User: A helical, mostly greasy surface poses a two-sided problem. Aromatic and aliphatic side chains need to be covered, yet histidines, asparagines, a tyrosine and an arginine sit among them and want polar partners. The target is a transcriptional regulator from Pseudomonadota, and the sequence may be one domain of it. The binder is a 65-residue minibinder.

Target sequence: MSSNRRPFAETHPHLIGFSDFLDDFNKETERGAALAAAAMIDDQLGKVIEAFLIPNKGSQALLNGFNAPLGSFSARIAAAFGLGLISEAEYRECELIRKVRNEFAHQIKVSFATEKVVGLCAQLQLGIKPYADVEVSTRAQFTTAVVSVILNLTNRPHYVGQRRLQVFEWKI
Starting binder, the first reference: MDVHEFLLREVESHAERFKNDPFKDEESKIQLLEIFRFFYDYFKENGASPEILSELKKVIEEFER

Predicted structure:
């Protein structure tokens, strides 16, 4: 009897980054979790944009490779929002998540107790928020917001693909 | 509601929406399933109650069918 699987990543090698994200996020410290969450959303935004763009050399060059103009998290957030592929609420949430990732990426001493991280996470809107009788840690605010964004974006490529761009008929 | 209950309700909501999604396919089902399994492991490692873990596991098993 075969062991448990990571079968999708093995049969769909273009999704190896997704499989790696799941493994890393499950095992990580606070820094690792913040970096992994941002990487997962970054990758998923790439899939959303790719599903909308015409599948050609141009769209591949925009998204993949060393100097891809839409290869970074910030560029993908902006492009997805500007193209109407994510809502304003999703855009604002992704921007906050990116800023938290930047704090964890650029600071030697950082945690979900760090004042700037606490302040960024307090602005998150798509996860659980503290109120009267429920104590919600900063990490929980971040984690639930990330979960909500990931779940919203999982099927987004299918929806945006229904309106995938077409080449205009140009007679030259 | 606590963090784990919030996340469980999000998973339940997305699983139910997927069942009725006219554009679903096997690839998107597998991706969503892997995300659900990831959150099960995350909850287990982060102190979710046995009751929440049992409910989440049930949702995942029903979704996988």
């Amino acid at each position: 009897m075969s062991s448990n699987r990571r079968p999708f990543a093995e049969t769909h090698p273009h999704l190896i980054g997704f499989s790696d994200f799941l493994d890393d996020f499950n095992k990580e410290t606070e820094r690792g979790a913040a970096l992994a969450a941002a990487a997962m959303i970054d990758d998923q935004l790439g899939k959303v944009i790719e599903a909308f763009l015409i599948p050609n050399k141009g769209s591949q060059a925009l998204l993949n490779g060393f100097n891809a103009p839409l290869g970074s998290f910030s560029a993908r957030i902006a492009a997805a929002f500007g193209l109407g592929l994510i809502s304003e609420a999703e855009y604002r949430e992704c921007e906050l998540i990116r800023k938290v990732r930047n704090e964890f990426a650029h600071q030697i001493k950082v945690s979900f107790a760090t004042e700037k991280v606490v302040g960024l996470c307090a602005q998150l809107q798509l996860g659980i928020k503290p109120y009267a009788d429920v104590e919600v840690s900063t990490r929980a605010q971040f984690t639930t917001a990330v979960v909500s964004v990931i779940l919203n974006l999982t099927n987004r490529p299918h929806y945006v693909g229904q309106r995938r761009l077409q080449v205009f008929e140009w007679k030259i | 509601m606590d963090v784990h209950e919030f996340l469980l309700r999000e998973v339940e909501s997305h699983a139910e929406r997927f069942k009725n999604d006219p554009f679903k396919d096997e690839e998107s089902k597998i991706q969503l399933l892997e995300i659900f399994r990831f959150f099960y492991d995350y909850f287990k490692e982060n102190g979710a109650s046995p009751e929440i873990l049992s409910e989440l596991k049930k949702v995942i098993e029903e979704f996988e069918r």

How does the starting binder meet this surface?

Model: Mostly through two helices. On helix 1, binder F6 and L7 cover target G127, I128, T144 and V147, while binder H14 rests on target L151. On helix 2, binder I35, F38 and F39 cover target F18, L22, V147 and L151. Polar contacts sit at the edges: binder D21 hydrogen-bonds to target Y159, and binder E64 forms a salt bridge with target R5. Structures and effects here are all computed, not measured: each effect comes from how a structure prediction model scores the interface.

User: Start with F39→H + E64→R. One is on helix 2, the other near the end of helix 3. What happens?

Model: The double mutant ranks level with the reference, which stays as it is. Binder F39 packs against target V147; H39 keeps that contact and adds target L151. At the other site, E64's salt bridge with target R5 disappears, and R64 finds no steady partner. A gain at one site may be offsetting a loss at the other, but the pair cannot show that.

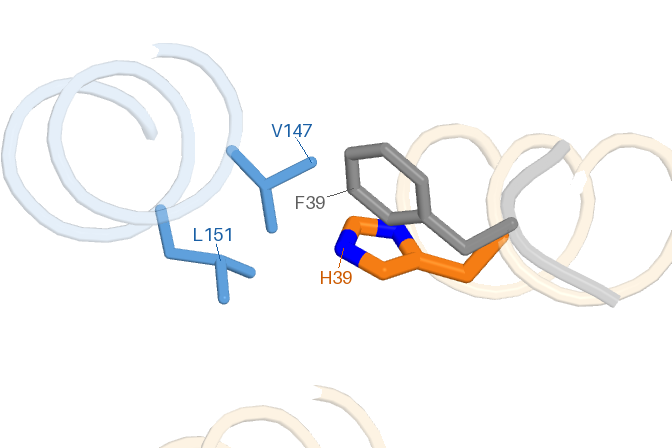
F39→H on the binder, with the old side chain in gray, the new one in orange, and target V147 and L151 in blue. Each close-up shows one of several predicted models, with close polar atoms joined by dashes; the text counts only contacts that most of the models share.

User: What about D21→E, in the loop after helix 1? The charge is the same and the side chain is slightly longer.

Model: This mutant comes out behind in the prediction, so the reference is kept. Binder D21 both hydrogen-bonds to target Y159 and packs against it. With E21 the model doesn't settle on a reliable placement, so no replacement contact can be claimed. Since the charge is unchanged, the extra length is the likelier problem.

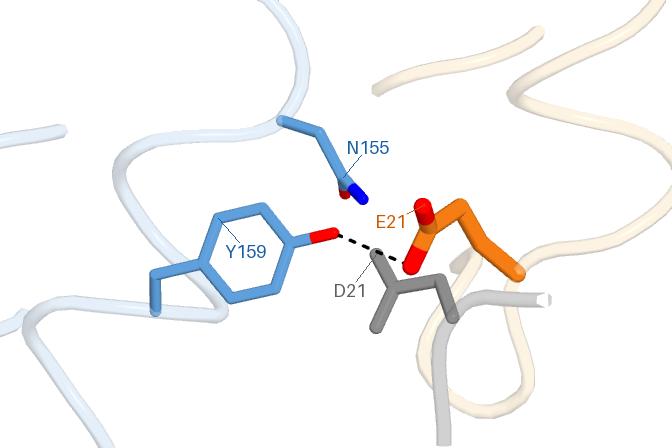
D21→E on the binder, near target N155 and Y159.

User: Next is E34→V on helix 2, an acid exchanged for a small aliphatic residue.

Model: Computed binding goes up, and V34 is carried into the new reference. Binder E34 already lies against target F8; V34 keeps that contact and reaches target L15 too. Elsewhere, binder H14 gains a hydrogen bond to target N152 and F38 shifts toward target F18, while M1 loses its backbone hydrogen bond to target Y131. A plausible reason is that an uncharged side chain suits these greasy neighbors better than a carboxylate.

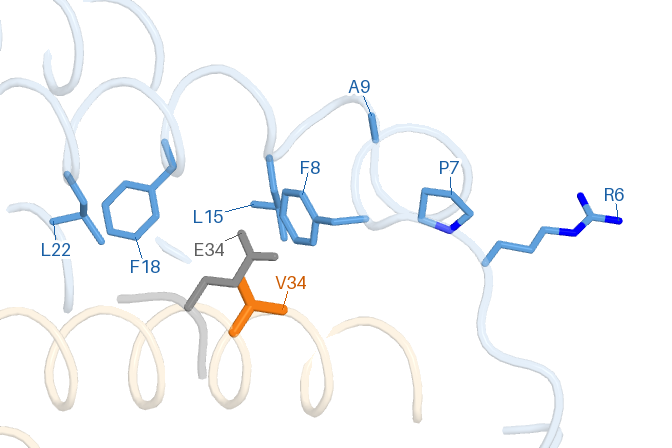
E34→V on the binder, with target F8, L15 and nearby residues including F18 and L22.

User: Then F6→V, near the start of helix 1?

Model: The prediction is a loss, and the reference doesn't change. Binder F6 covers target G127, I128 and T144. The model gives no trustworthy placement for V6, so its contacts remain unknown. Valine is much smaller than phenylalanine and has no ring, so it probably covers less of this patch.

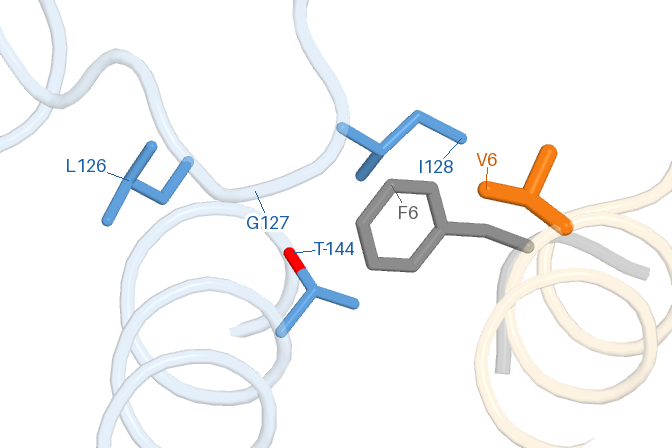
F6→V on the binder, laid onto the earlier design's pose, near target L126, G127, I128 and T144.

User: And F23→A + F38→L, which trims an aromatic in the loop and another on helix 2?

Model: Together they are predicted to weaken binding, and neither is kept. The backbone of binder residue 23 holds its hydrogen bond to target H158 and adds one to target Q162, while A23 touches target Y159 instead of packing on Q162. L38 still meets target F18, S19 and L22, as F38 does. The contact lists therefore don't explain the loss; less aromatic surface at one or both positions is a possible cause.

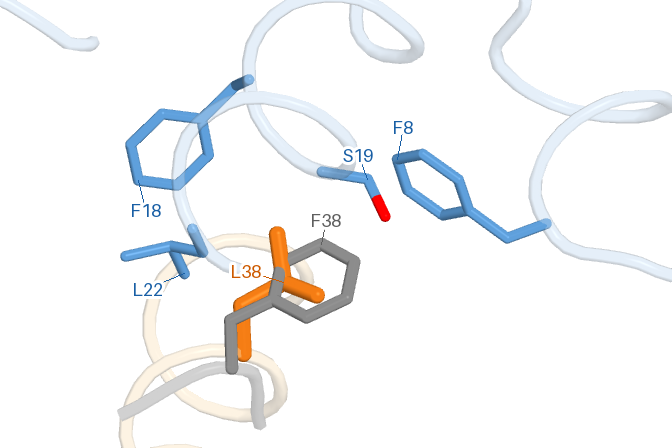
F38→L on the binder, beside target F8, F18, S19 and L22.

User: Consider V3→E, at the beginning of helix 1.

Model: The mutant ranks lower, and V3 stays in the reference. Binder V3 makes only light contact with target I128, A140 and T144; E3 keeps just A140. Binder E10 also loses its hydrogen bond to target S148. The thinner set of contacts may account for the drop.

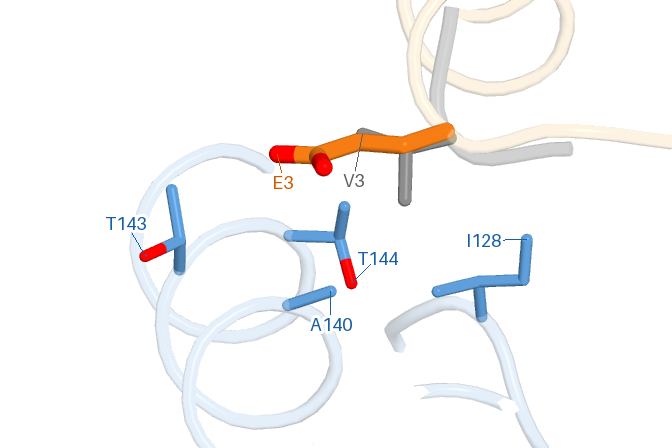
V3→E on the binder, around target I128, A140, T143 and T144.

User: Now I30→E + I35→L, both on helix 2. One brings in a charge, and the other only changes the side chain's branching.

Model: This pair comes out ahead in the prediction, and both mutations enter the reference. Binder I30 packs against target H12, whereas E30 lies against target L15. Binder I35 touches target F18 and T154, whereas L35 reaches target L22 and L151. Leucine's different shape may suit the greasy groove, but the mutant doesn't reveal how much each change contributes.

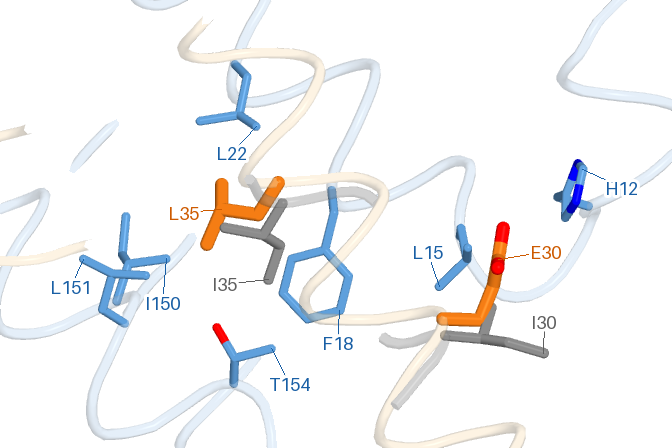
I30→E + I35→L on the binder, among target H12, L15, F18, L22, I150, L151 and T154.

User: With those in place, what does E10→R + F39→Y do? That is a charge reversal on helix 1 and an added hydroxyl on helix 2.

Model: It brings a large predicted loss, and the reference stands. In the reference, binder E10 hydrogen-bonds to target S148, and F39 packs against target V147 and L151. Neither new side chain has a dependable modelled placement. Arginine is longer than glutamate and opposite in charge, so it may not replace the bond to S148, but the blame can't be divided between the two sites.

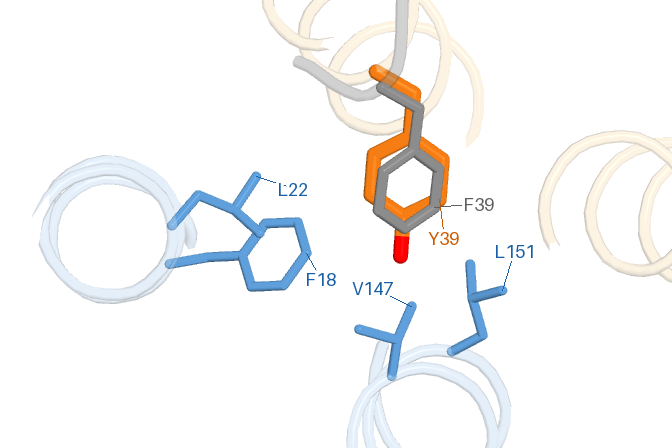
F39→Y on the binder, near target F18, L22, V147 and L151.

User: V3→M + D25→L puts larger greasy side chains at the start of helix 1 and in the loop. How does that fare?

Model: Computed binding goes down sharply, so both original residues remain. Binder V3 packs against target T144, and D25 only grazes target H158. The model is unsure where M3 and L25 go. Contacts this modest don't explain so large a drop, and the two mutations aren't tested apart.

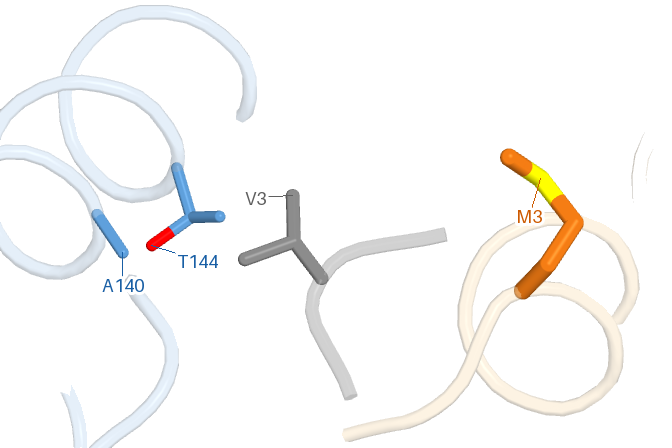
V3→M on the binder, laid onto the earlier design's pose, near target A140 and T144.

User: F6→V returns, this time joined by F38→P in the middle of helix 2.

Model: The pair falls far behind in the prediction and is not adopted. V6 keeps target I128 and T144 but loses G127. Binder F38 leaves target L22 and N26, and P38 touches F8 instead. A few contacts appear elsewhere, yet they don't rescue the score. Proline commonly disrupts a helix, which probably adds to the cost of shrinking F6, though the pair doesn't isolate either effect.

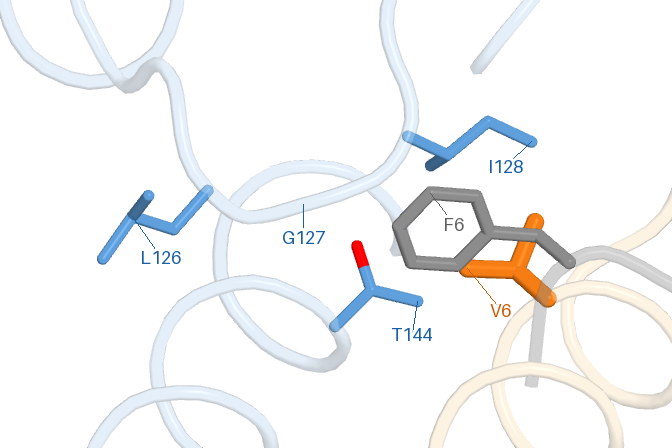
F6→V on the binder, near target L126, G127, I128 and T144.

User: What if L35 goes back to isoleucine, in R17→M + L35→I?

Model: The mutant is predicted to weaken binding, so R17 and L35 stay. Binder R17 has only a faint contact with target N152, and M17 has no steady one. I35 returns to target F18 and T154, giving up L35's contacts with L22 and L151. This agrees with leucine fitting better at position 35, although R17→M could share the responsibility.

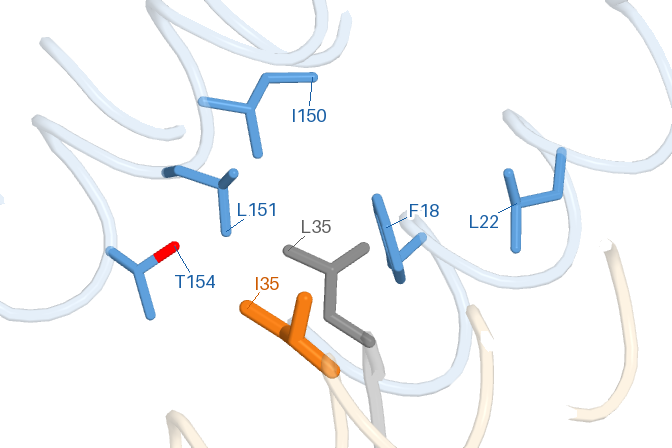
L35→I on the binder, among target F18, L22, I150, L151 and T154.

User: L32→Y enlarges a helix 2 side chain and gives it a hydroxyl. Does that help?

Model: No, it ranks lower than the reference, which keeps L32. The leucine packs against target T154; the tyrosine moves to target N155. One contact is swapped for another, with no hydrogen bond seen for the new hydroxyl. That unpaired polar group is a possible cost.

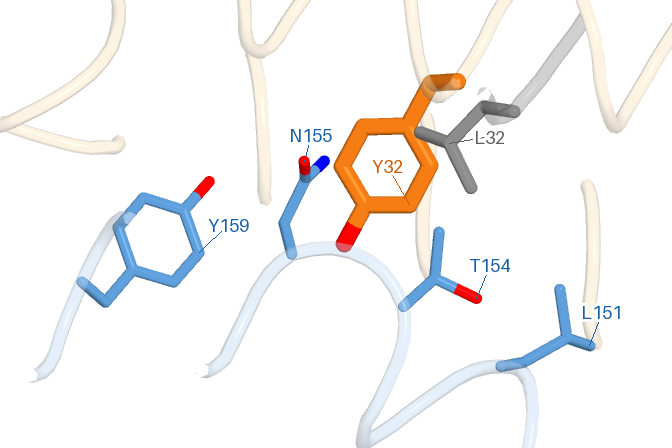
L32→Y on the binder, near target L151, T154, N155 and Y159.

User: H14→M, on helix 1, removes a polar ring but leaves a sizeable side chain.

Model: The predicted loss is large, and the histidine stays. Binder H14 packs against target L151 and N152 and also hydrogen-bonds to N152. M14 has no reliable modelled position. Methionine can offer greasy contact, but it is a poor stand-in for histidine's hydrogen bond, which probably matters here.

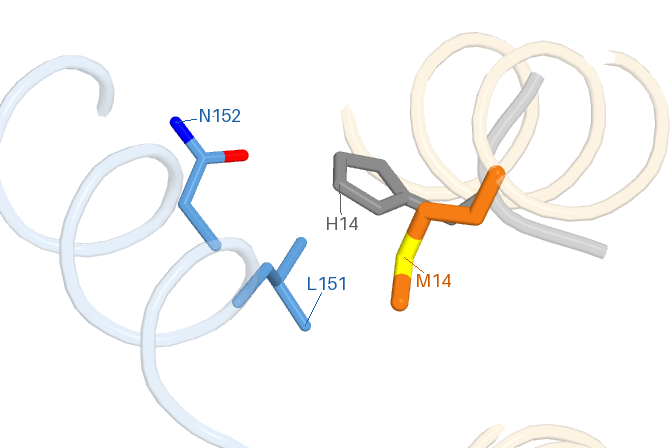
H14→M on the binder, beside target L151 and N152.

User: Q31→N, on helix 2, keeps the amide and shortens the side chain. What does the prediction say?

Model: Computed binding goes up by a wide margin, and N31 joins the reference. Binder Q31 only brushes target L15, F18, T154 and N155. N31 forms a hydrogen bond with target N155, and binder L35 picks up target T154. The shorter amide seems better matched to this spot, trading loose contact for a specific polar one.

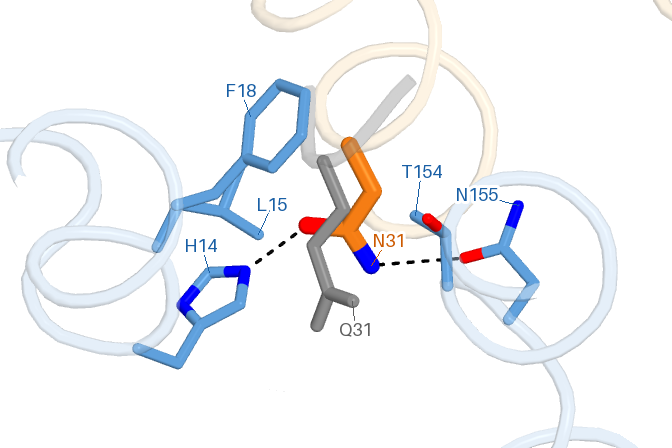
Q31→N on the binder, among target H14, L15, F18, T154 and N155.

User: Then how does L7→F + N31→D compare? It enlarges a helix 1 residue and turns the new amide into an acid.

Model: It falls well behind in the prediction, so L7 and N31 remain. F7 keeps L7's contact with target V147 and adds T144. D31 gives up the hydrogen bond to target N155 for one to the target's own H14. The swap from neutral amide to charged acid may be costly, but the larger ring at position 7 could be too.

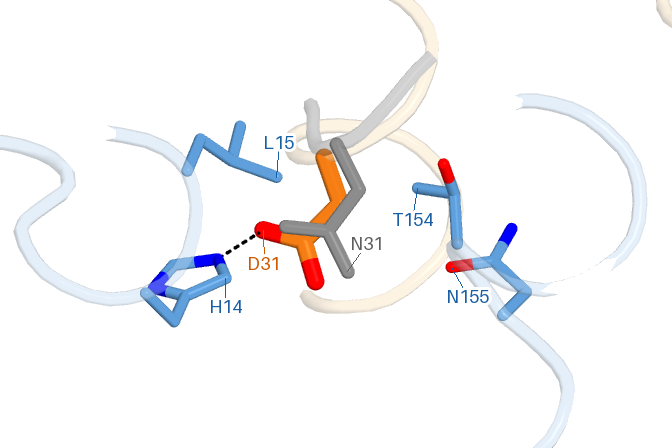
N31→D on the binder, near target H14, L15, T154 and N155.

User: F23→Q, in the loop, replaces an aromatic ring with an amide side chain.

Model: The score hardly moves, and the reference keeps F23. Residue 23's backbone hydrogen bond to target H158 survives, as does packing on target Y159; only the contact with Q162 goes. Because that bond comes from the backbone, it needn't depend on the side chain, which may be why the position tolerates the change.

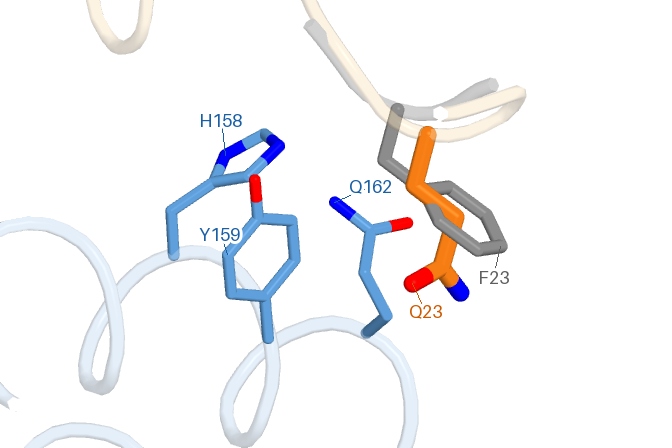
F23→Q on the binder, near target H158, Y159 and Q162.

User: V3→E comes back together with F39→L. What now?

Model: This mutant ranks higher, and both mutations are carried forward. E3 keeps V3's contacts with target A140 and T144. L39 stays on target F18 and V147, exchanging L151 for L22. Binder S28, N31 and F36 also gain contacts with target N155, T154 and L151, respectively. V3→E alone is a predicted loss in an earlier reference, so the leucine may supply the benefit, but this pair doesn't prove it.

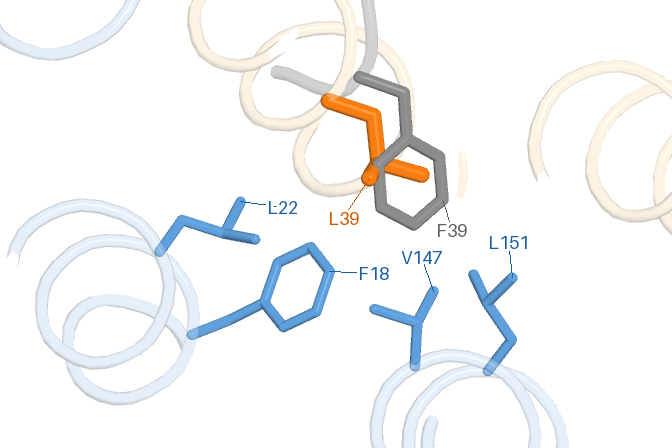
F39→L on the binder, among target F18, L22, V147 and L151.

User: And L32→F + E45→L, both on helix 2?

Model: There is no real change in predicted binding, and the reference is retained. Binder L32 lightly touches target L151 and N155, while F32 packs against L151 and T154. E45 has a salt bridge with target R5 and a hydrogen bond to N26, but also sits near the like charge of D23; L45 keeps only packing on N26. Added greasy contact may balance the lost polar ones, though the pair can't confirm it.

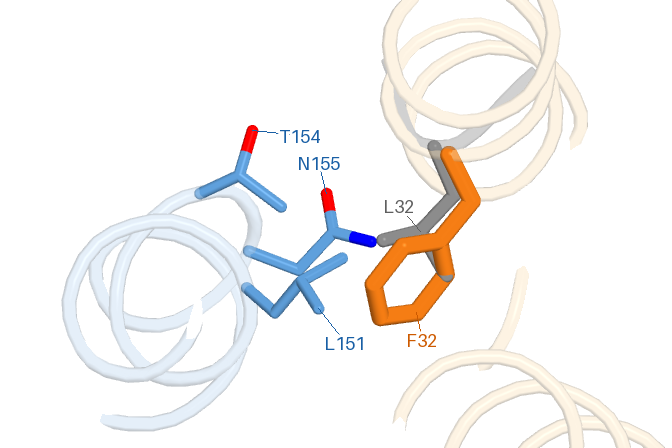
L32→F on the binder, near target L151, T154 and N155.

User: Which design stands as the overall best, and what does it teach about this target?

Model: The best is the reference carrying V3→E, I30→E, Q31→N, E34→V, I35→L and F39→L. It ranks far above the starting design, and its predicted interface is confident.

Final binder: MDEHEFLLREVESHAERFKNDPFKDEESKENLLVLFRFLYDYFKENGASPEILSELKKVIEEFER

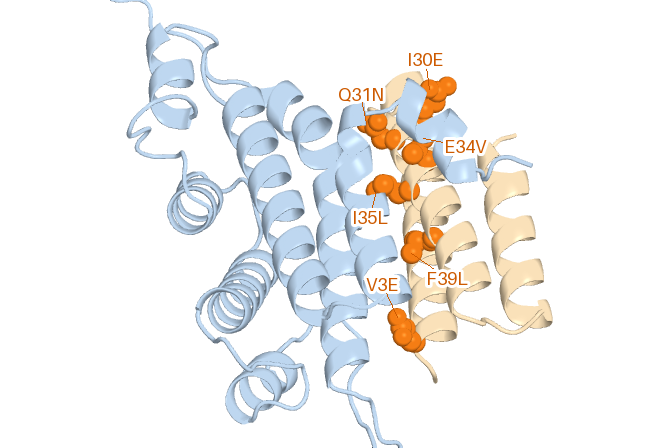
The whole final complex, with the target in pale blue, the binder in pale orange, and the side chains that differ from the start as orange spheres.

The predictions favor a greasy core edged with well-placed polar groups. On helix 1, a full-sized phenylalanine at position 6 covers target G127, I128 and T144; valine there is a predicted loss alone and also appears in a losing pair. On helix 2, valine at 34 serves target F8, H12 and L15 better than glutamate. Leucines at 35 and 39 cover target F18 along with L151 or L22 and V147, though every test of them comes with a partner mutation. F38 is best left aromatic, with the same caution, and proline there looks especially risky.

The polar positions call for precision. The predictions favor histidine at 14 for target N152, asparagine at 31 for target H14 and N155, and aspartate at 21 for target Y159. Even close relatives can fail: glutamate at 21 is a predicted loss, as is aspartate at 31 when paired with L7→F. E10, which bonds to target S148, is best not reversed to arginine, though that too is tested only in a pair.

Other positions give more room or less certainty. F23 tolerates glutamine, and L32 accepts phenylalanine in a neutral pair but not tyrosine alone. Glutamate at 3 loses alone and wins beside F39→L, so its value depends on context or on its partner. Glutamate at 30 is likewise supported only within a winning pair. For a new binder, the predictions favor filling the groove with well-shaped greasy side chains, giving target N152, N155 and Y159 exact polar partners, and avoiding changes that lose those bonds or break helix 2.